The target was an ASPIC/UnbV domain-containing protein from Thermoanaerobaculum: MKGYREVKVTLTGKRITCDPDPAVLYYKAGPDCVRFTFPGIPKNVDSVVIRWKDGQRPLFAGMGSAPSSVGSHLPDLITQGNCQVDGRYPYAVELYDAHGQLVAEVDPEVENQGDPP

The starting binder was a 126-residue nanobody: QVQLVESGGGLVQAGDSLRLSCAASGRTSDTFLMAWFRQAPGKEREFVAAIIWSGGSTYYADSVRGRFTISKDNAKNTVNLRMNSLKSEDTAIYYCAAPAAIILFRFRFAKFYDYWGQGTQVTVSS

Here is the predicted structure of the unmutated complex.
Amino acid sequence: MKGYREVKVTLTGKRITCDPDPAVLYYKAGPDCVRFTFPGIPKNVDSVVIRWKDGQRPLFAGMGSAPSSVGSHLPDLITQGNCQVDGRYPYAVELYDAHGQLVAEVDPEVENQGDPP
Amino acid sequence: QVQLVESGGGLVQAGDSLRLSCAASGRTSDTFLMAWFRQAPGKEREFVAAIIWSGGSTYYADSVRGRFTISKDNAKNTVNLRMNSLKSEDTAIYYCAAPAAIILFRFRFAKFYDYWGQGTQVTVSS
């Protein structure tokens, strides 16, 4: 593992922003993994699903969590492993309330490549 | 393409312990977690426990916390559920489940799981 690209996930009304989007990874030079943080996410958001889109090769081997680095009630979510294949890898971020209702959804991307240009 | 097979169920008395195992085969993914659900007669499936393959973080339903322990064996591609201090309320069919190769955080909701075993019966008599 060669470090993390932080992706800050924020919610304004029903609009999710992922910053950066795309998240750029360099699997030879680093960073080769993503750390999702949830600064200022409202407390009615109970949980998160991060989902790769159909037809895409899995980019990461797994996911872990860590205590929030930004004071959120949602933990940081950290990817592990990198497939080391150049490409654009779209994903969804879905936010849910405690009743399982979808609060908001967005479809950002990871750009994966070996080294910086 | 993933096949899940539960084993270890049976008839036990209240206060006993039991160990369930879930073996995964086929096109297994190193990117998924494994979970146990259970379904008592006339009730919906409910979440029991989950373990994330990478890092091994564990999650439990409140009703089983402190009594059940989920663990994994990466070499055998299996997940186990050690159930201690069993109660009659634990009587159910226990299912193991896994999502497709996606990153998933919502562990208590069955709708996010794509692969399911056929289940193993646990019966706890008083």
């Amino acid at each position: 593992m060669k470090g993390y690209r932080e992706v800050k996930v924020t919610l304004t009304g029903k609009r999710i922003t992922c910053d950066p989007d795309p998240a750029v990874l360099y699997y030879k030079a680093g960073p080769d993994c993503v750390r999702f943080t949830f600064p200022g996410i409202p407390k009615n958001v109970d949980s998160v699903v991060i989902r790769w889109k159909d037809g895409q090769r899995p980019l990461f081997a797994g996911m872990g969590s860590a205590p929030s680095s930004v004071g959120s009630h949602l933990p940081d979510l950290i990817t592990q492993g990198n497939c080391q294949v150049d490409g654009r890898y779209p994903y969804a971020v879905e936010l849910y309330d405690a009743h399982g209702q979808l609060v908001a959804e967005v479809d950002p991307e990871v750009e994966n490549q070996g080294d910086p240009p | 393409q993933v096949q899940l097979v539960e084993s270890g169920g049976g008839l036990v008395q209240a206060g006993d312990s039991l160990r369930l195992s879930c073996a995964a085969s086929g096109r297994t993914s190193d990117t998924f977690l494994m979970a146990w659900f259970r379904q008592a007669p006339g009730k919906e499936r409910e979440f029991v426990a989950a373990i994330i393959w990478s890092g091994g973080s564990t999650y439990y339903a409140d009703s089983v916390r402190g009594r059940f322990t989920i663990s994994k064996d990466n070499a055998k591609n299996t997940v186990n559920l050690r159930m201690n201090s069993l109660k009659s309320e634990d009587t159910a069919i226990y299912y193991c489940a896994a999502p497709a190769a996606i990153i998933l955080f919502r562990f208590r909701f069955a709708k996010f799981y794509d692969y399911w075993g056929q289940g193993t019966q646990v019966t706890v008599s008083s």

The site lay along the target's strands and neighbouring loops, reached mainly by the nanobody's CDR3. Binder F105 rested against target S47 and P75, binder R106 formed a salt bridge with target D46, and binder F109 and F112 covered target G100, V49 and Y96. In CDR2, binder S54 hydrogen-bonded to target Q80. Numbering runs sequentially along each chain, without an antibody scheme, and all mutations were in the binder. Nothing was measured: every structure and outcome here came from computation.

## Variant 1: T31→V + I103→P

T31, in CDR1, had no steady contact, while I103, in CDR3, grazed target V49. In a word, the prediction was worse. No reliable pose emerged. Proline lacks a backbone NH and may have hindered pairing with a target strand, though neither mutation was tested alone.

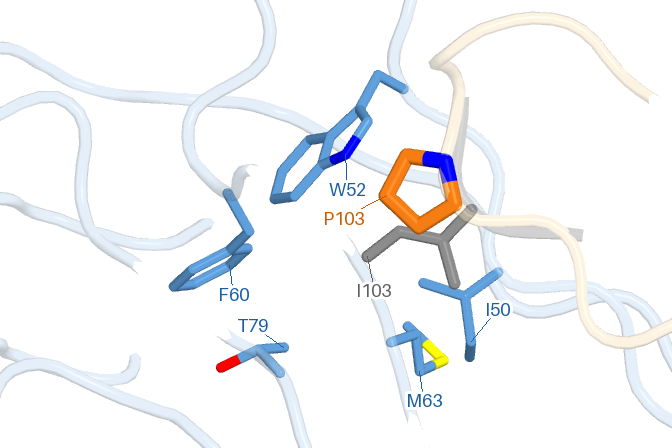
I103→P near target I50, W52 and M63, with the old side chain gray, the new one orange and target residues blue. In every panel, a dashed line is a polar contact in that particular model; the text counts only contacts that most of the models share.

## Variant 2: G55→W + I103→D

G55, in CDR2, made no lasting contact, and I103 again began at the edge of target V49. With these mutations, binding was expected to weaken. The model could not place the binder confidently. Both this variant and the last removed I103, hinting that its hydrophobic side chain was useful, but the bulky tryptophan could also have interfered.

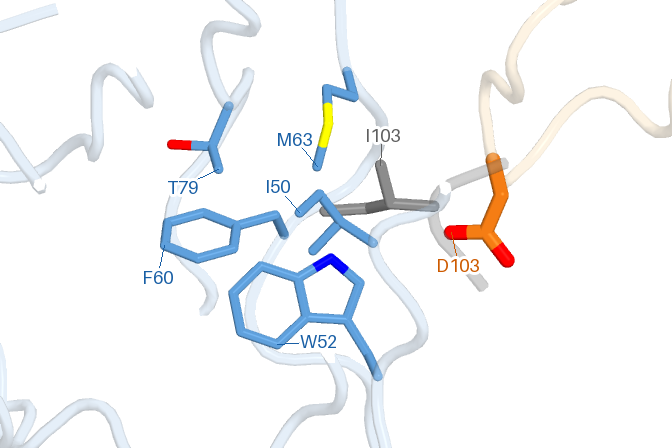
I103→D near target I50, W52 and F60.

## Variant 3: G55→S + L104→I

G55 sat clear of the target, and L104, in CDR3, only brushed target I50. The pair was predicted to outperform the starting design by a wide margin, and became the current lead.

S55 still made no steady contact, and I104 lightly touched target V48 and M63. The firmer gains lay elsewhere: binder F32 met target M63, and binder I103 settled against target F36 and L77. Isoleucine's β-branching favors extended backbones and may have helped seat the loop, but the credit could not be divided.

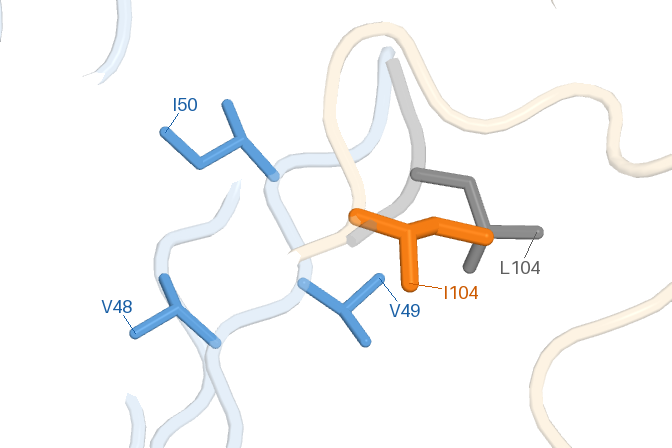
L104→I beside target V48, V49 and I50.

## Variant 4: P99→T + F105→G

P99, near the start of CDR3, had no steady partner. F105 by now shared a backbone hydrogen bond with target V48 and lay against L74, P75 and L77. Owing to these mutations, the modelled complex strengthened, and both were carried forward.

The pose shifted. T99 grazed target R51, and G105 grazed D46 and S47. Binder I104 took over the backbone bond to V48 and reached target F38, while binder I102 traded target W52 for L77. Binder F32 and I103 lost target M63 and F36, respectively. Removing a rigid proline and a large ring plausibly let the loop slide into a better register.

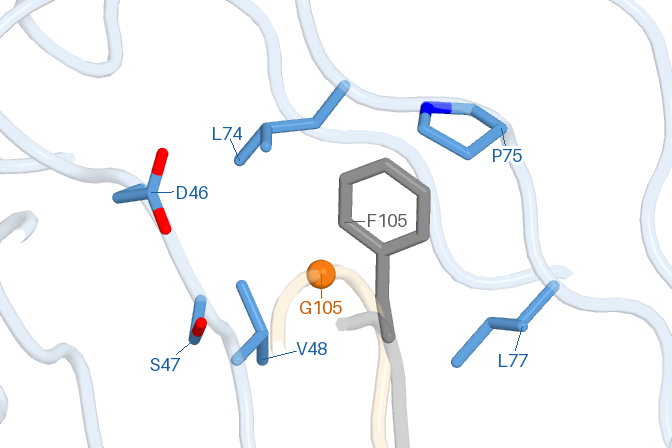
F105→G with target D46, S47, V48, L74, P75 and L77.

## Variant 5: T99→Q + F112→L

T99 lightly touched target R51, and F112, late in CDR3, covered target S47, V49 and Y96. The predictions suggested that the pair hurt binding badly. No dependable pose remained. Losing the aromatic ring was a plausible cause, although the longer glutamine might have contributed.

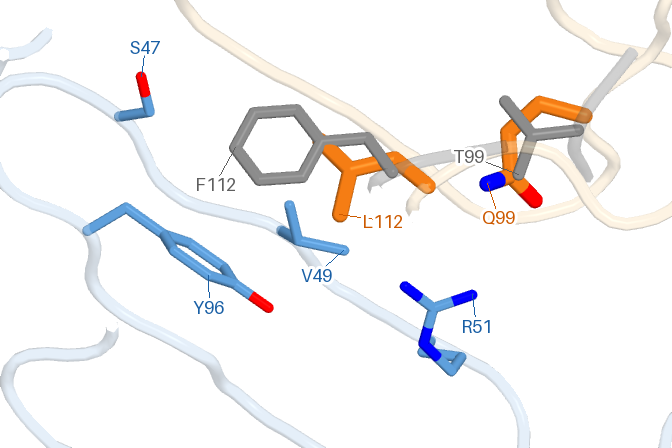
F112→L + T99→Q near target S47, V49, R51 and Y96.

## Variant 6: R106→Q

R106 leaned on target D46, formed a salt bridge with it, and hydrogen-bonded through its own backbone to target S47. Introducing glutamine raised predicted binding, making this the current lead.

Q106 kept the S47 bond and exchanged the salt bridge for a hydrogen bond to D46. Exposed salt bridges often yield little once desolvation and side-chain ordering are paid for, which may explain why a shorter, neutral residue fared better.

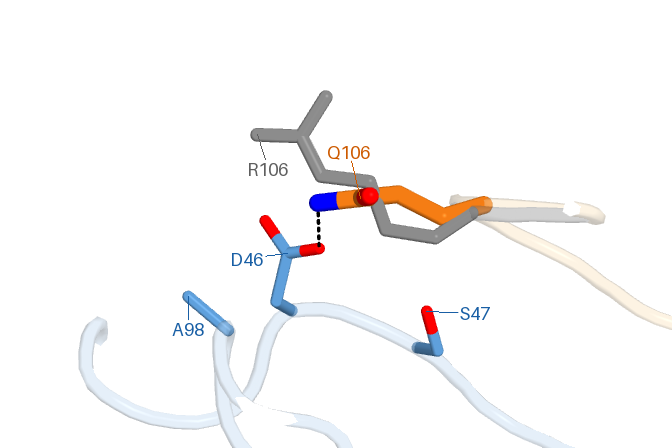
R106→Q beside target D46, S47 and A98.

## Variant 7: I104→F + R108→M

I104 nestled among target F38, V48, P75 and L77 and paired with the V48 backbone. R108, also in CDR3, hydrogen-bonded to the backbone of target A98. Summed up, the prediction was far worse.

F104 kept the backbone bond but packed only against L74 and P75, suggesting that the ring did not fit isoleucine's niche. M108 lost the A98 bond. New contacts between binder R27 and target Q56 evidently did not compensate.

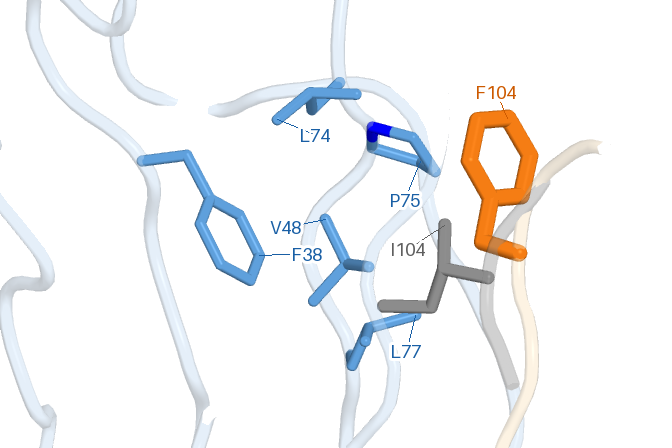
I104→F among target F38, V48, L74, P75 and L77.

## Variant 8: Q106→S + F109→H

Q106 bonded to target D46 and S47, while F109 lay on the target loop at H99 and G100. With both replaced, binding was expected to stay about the same, so the lead was unchanged.

S106 retained only the backbone bond to S47. H109 preserved the loop packing and added a hydrogen bond to the target A98 backbone. Another flat ring apparently served here, though small gains and losses could have cancelled.

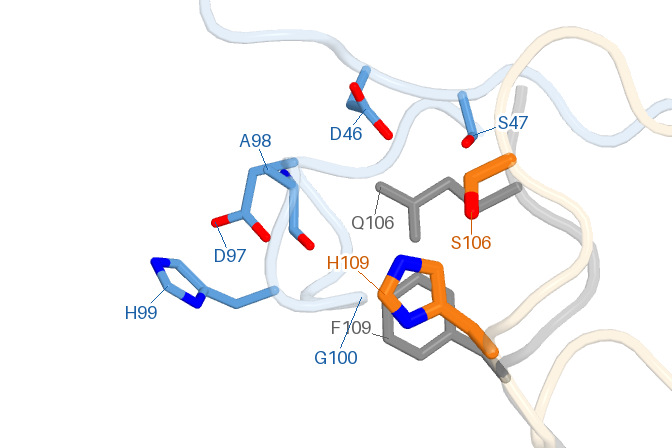
F109→H + Q106→S near target D46, S47, A98, H99 and G100.

## Variant 9: G105→Q + R108→W

G105 skimmed target D46 and S47, and R108 held the target A98 backbone. Against the current lead, this variant was predicted to fall far short.

Q105 hydrogen-bonded to D46 and S47 and leaned on target P75, and binder I103 reached target V49. However, binder Q106 swapped its backbone bond to S47 for a side-chain one, and W108 had no steady contact. A side chain at 105 may have disturbed the loop, or the lost A98 bond may have outweighed the additions.

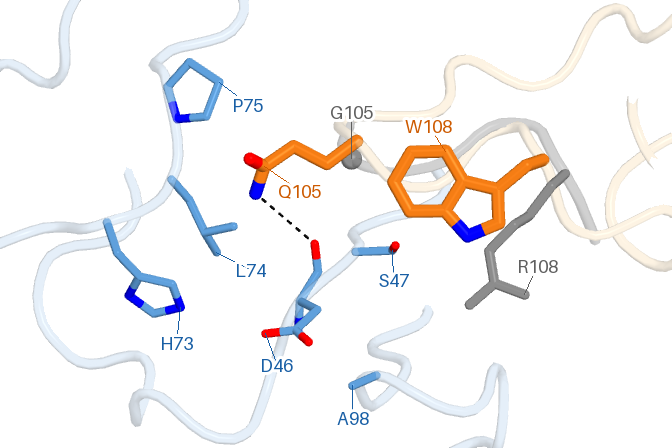
G105→Q + R108→W near target D46, S47, P75 and A98.

## Variant 10: A100→T

A100, in CDR3, made glancing contact with target W52 and R57. After the mutation, the modelled complex held much as before, and the lead stood. T100 brushed only W52, so this position seemed peripheral enough to accept a slightly larger residue.

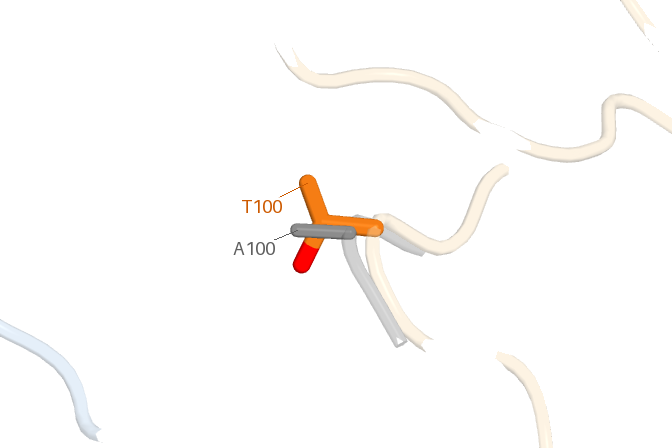
A100→T, with no target residue close enough to be drawn.

## Variant 11: Q106→S + D114→E

Q106 bonded to target D46 and S47, and D114, near the end of CDR3, formed a salt bridge with target R51. The pair seemed not to matter for predicted binding and was not kept. S106 lost the D46 bond, and E114 merely grazed R51, suggesting that neither interaction was essential.

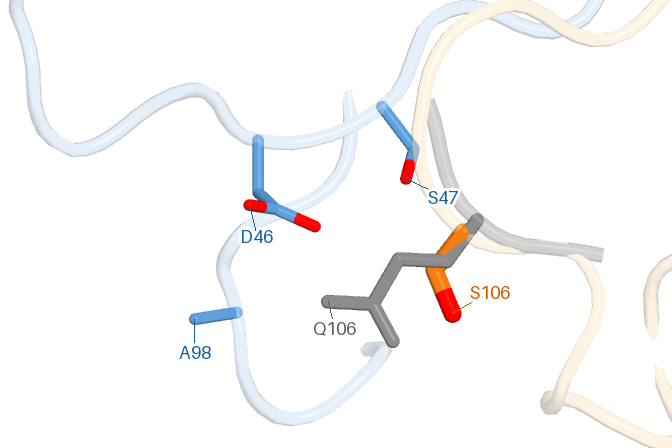
Q106→S beside target D46, S47 and A98.

## Variant 12: F112→L

F112 spanned target S47, V49 and Y96. Introducing leucine alone sharply lowered predicted binding.

L112 still met V49 and Y96 but no longer reached S47. Binder F109 gained target A98 and binder K111 gained target G100, without rescuing the result. Hydrophobicity alone was apparently insufficient, and the patch probably needed a broad, flat ring. This mutation could by itself account for the outcome of variant 5.

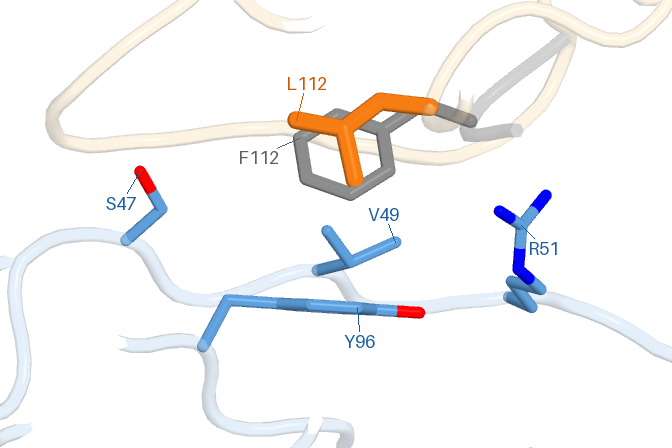
F112→L against target S47, V49, R51 and Y96.

## Variant 13: F109→S + F112→Y

F109 covered target H99 and G100, and F112 covered target S47, V49 and Y96. The computed verdict was much worse. With no trustworthy pose, the cause remained open: serine removed one ring, while tyrosine added a hydroxyl that may have crowded the other's site.

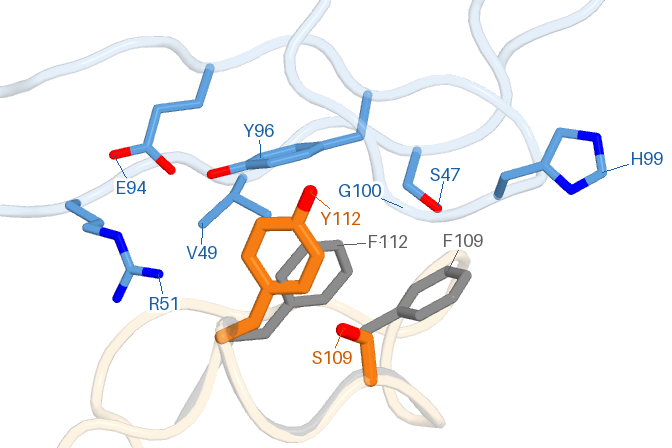
F112→Y + F109→S laid onto the earlier design's pose, near target V49, Y96, H99 and G100.

## Variant 14: Q106→S

Q106 used its side chain to reach target D46 and its backbone to reach S47. With serine as the only change, binding was expected to remain about level, and the lead stayed. The S47 bond survived while the D46 bond vanished, indicating that the latter was dispensable.

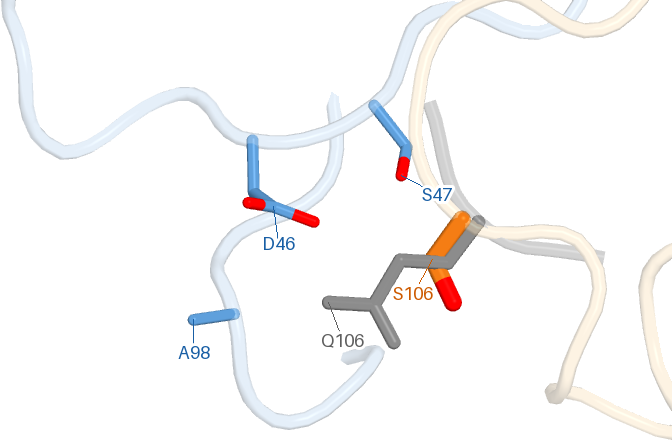
Q106→S with target D46, S47 and A98.

## Variant 15: T99→V + R108→K

T99 brushed target R51, and R108 bonded to the target A98 backbone. This variant was predicted to underperform the current lead.

V99 touched R51 just as lightly. K108 kept the positive charge but lost the contact, although binder Q106 picked up a bond to A98. Arginine's reach and guanidinium group may have mattered more than charge, but the loss of threonine's hydroxyl could not be excluded.

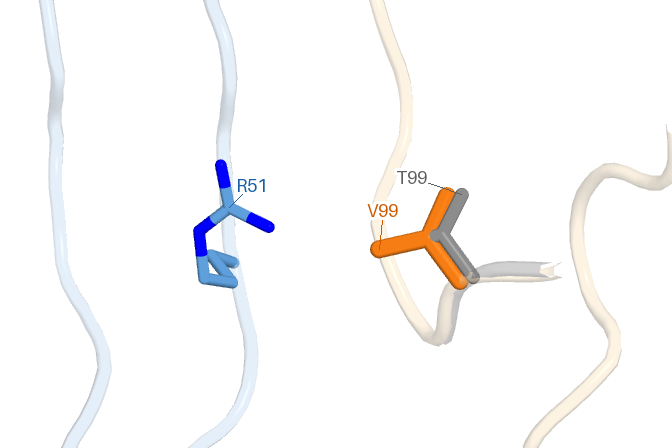
T99→V next to target R51.

## Variant 16: R27→L + S54→W

R27, in CDR1, hydrogen-bonded to the backbone of target G55, while S54 no longer had a steady partner. With these mutations, the modelled complex weakened.

W54 lay against target A61, G62 and Q80 and hydrogen-bonded to Q80, whereas L27 lost touch with the target. The added surface may have been worth less than the R27 bond, or the large ring may have strained the fit.

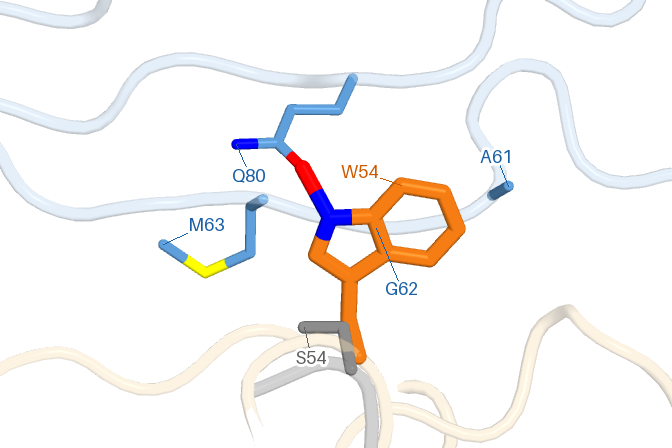
S54→W near target A61, G62, M63 and Q80.

## Variant 17: A100→T + Q106→S

A100 grazed target W52 and R57, and Q106 bonded to target D46 and S47. Together the mutations made little apparent difference to predicted binding and were not adopted. T100 had no steady contact and S106 kept its S47 bond, in keeping with the tolerance each had shown alone.

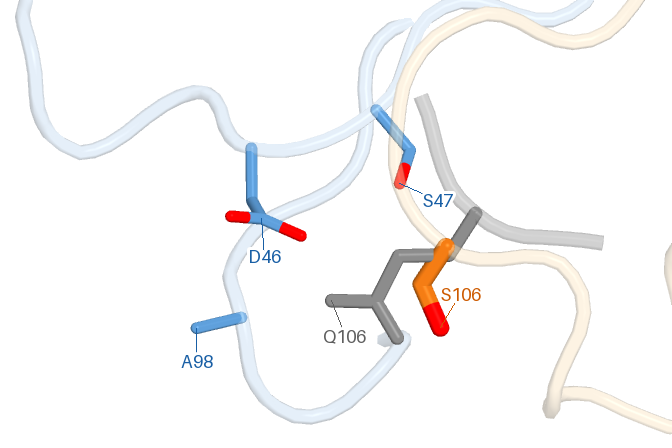
Q106→S near target D46, S47 and A98.

## Variant 18: Q106→R + F109→W

Q106 bonded to target D46 and S47, and F109 rested on target H99 and G100. Introducing the two larger residues lowered predicted binding.

R106 restored the D46 salt bridge, W109 covered the same loop residues, and binder I102 gained target I50. The contacts alone did not explain the decline. Variant 6 pointed toward the arginine, though tryptophan may have shared the cost.

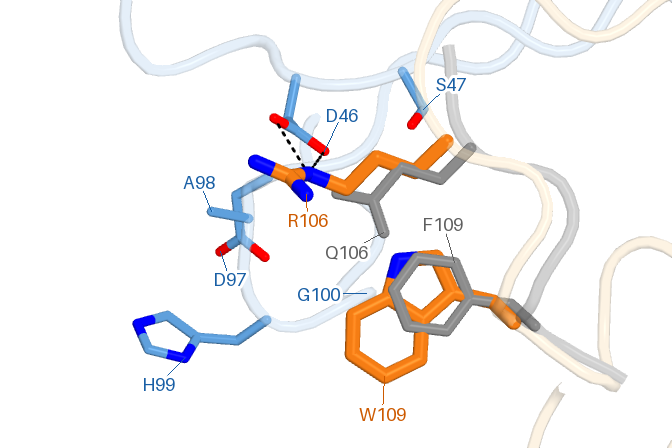
F109→W + Q106→R near target D46, S47, H99 and G100.

## The final design and its site

The best design was variant 6, carrying G55→S + P99→T + L104→I + F105→G + R106→Q. It had a confidently modelled interface and was predicted to bind far better than the start: QVQLVESGGGLVQAGDSLRLSCAASGRTSDTFLMAWFRQAPGKEREFVAAIIWSSGSTYYADSVRGRFTISKDNAKNTVNLRMNSLKSEDTAIYYCAATAAIIIGQFRFAKFYDYWGQGTQVTVSS

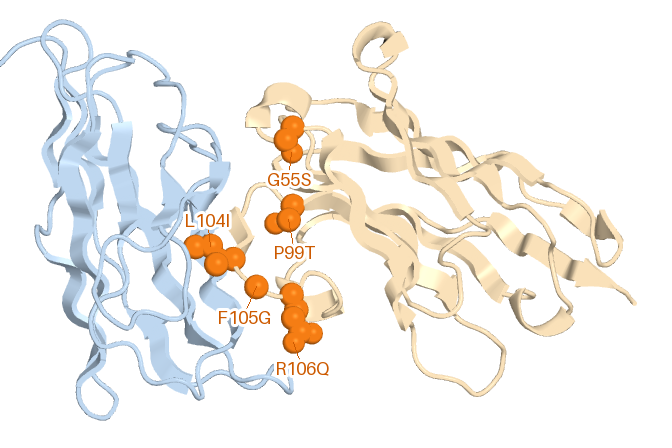
The whole final complex, with the target pale blue, the binder pale orange and side chains that differ from the start as orange spheres.

The predictions favored a CDR3 running along the target's strand, with binder I102 and I104 pairing with the backbones of target I50 and V48. Isoleucine suited position 104, among target F38, V48, P75 and L77, and glycine at 105 accompanied that fit. The clearest side-chain requirement was phenylalanine at binder 112, over target S47, V49 and Y96.

At binder 106, the predictions preferred a neutral polar residue, glutamine or serine, with its backbone bonded to target S47. They also supported keeping binder R108 for the target A98 backbone, a modest ring at binder 109 for target H99 and G100, and binder R27 for target G55, although this evidence came only from paired mutations. Binder 100 tolerated threonine, and binder 114 appeared to tolerate glutamate.

The changes most clearly disfavored were leucine at binder 112 and arginine at 106. With less certainty, the predictions argued against proline or aspartate at 103, added bulk at 104 or 105, and any of the tested replacements for R108.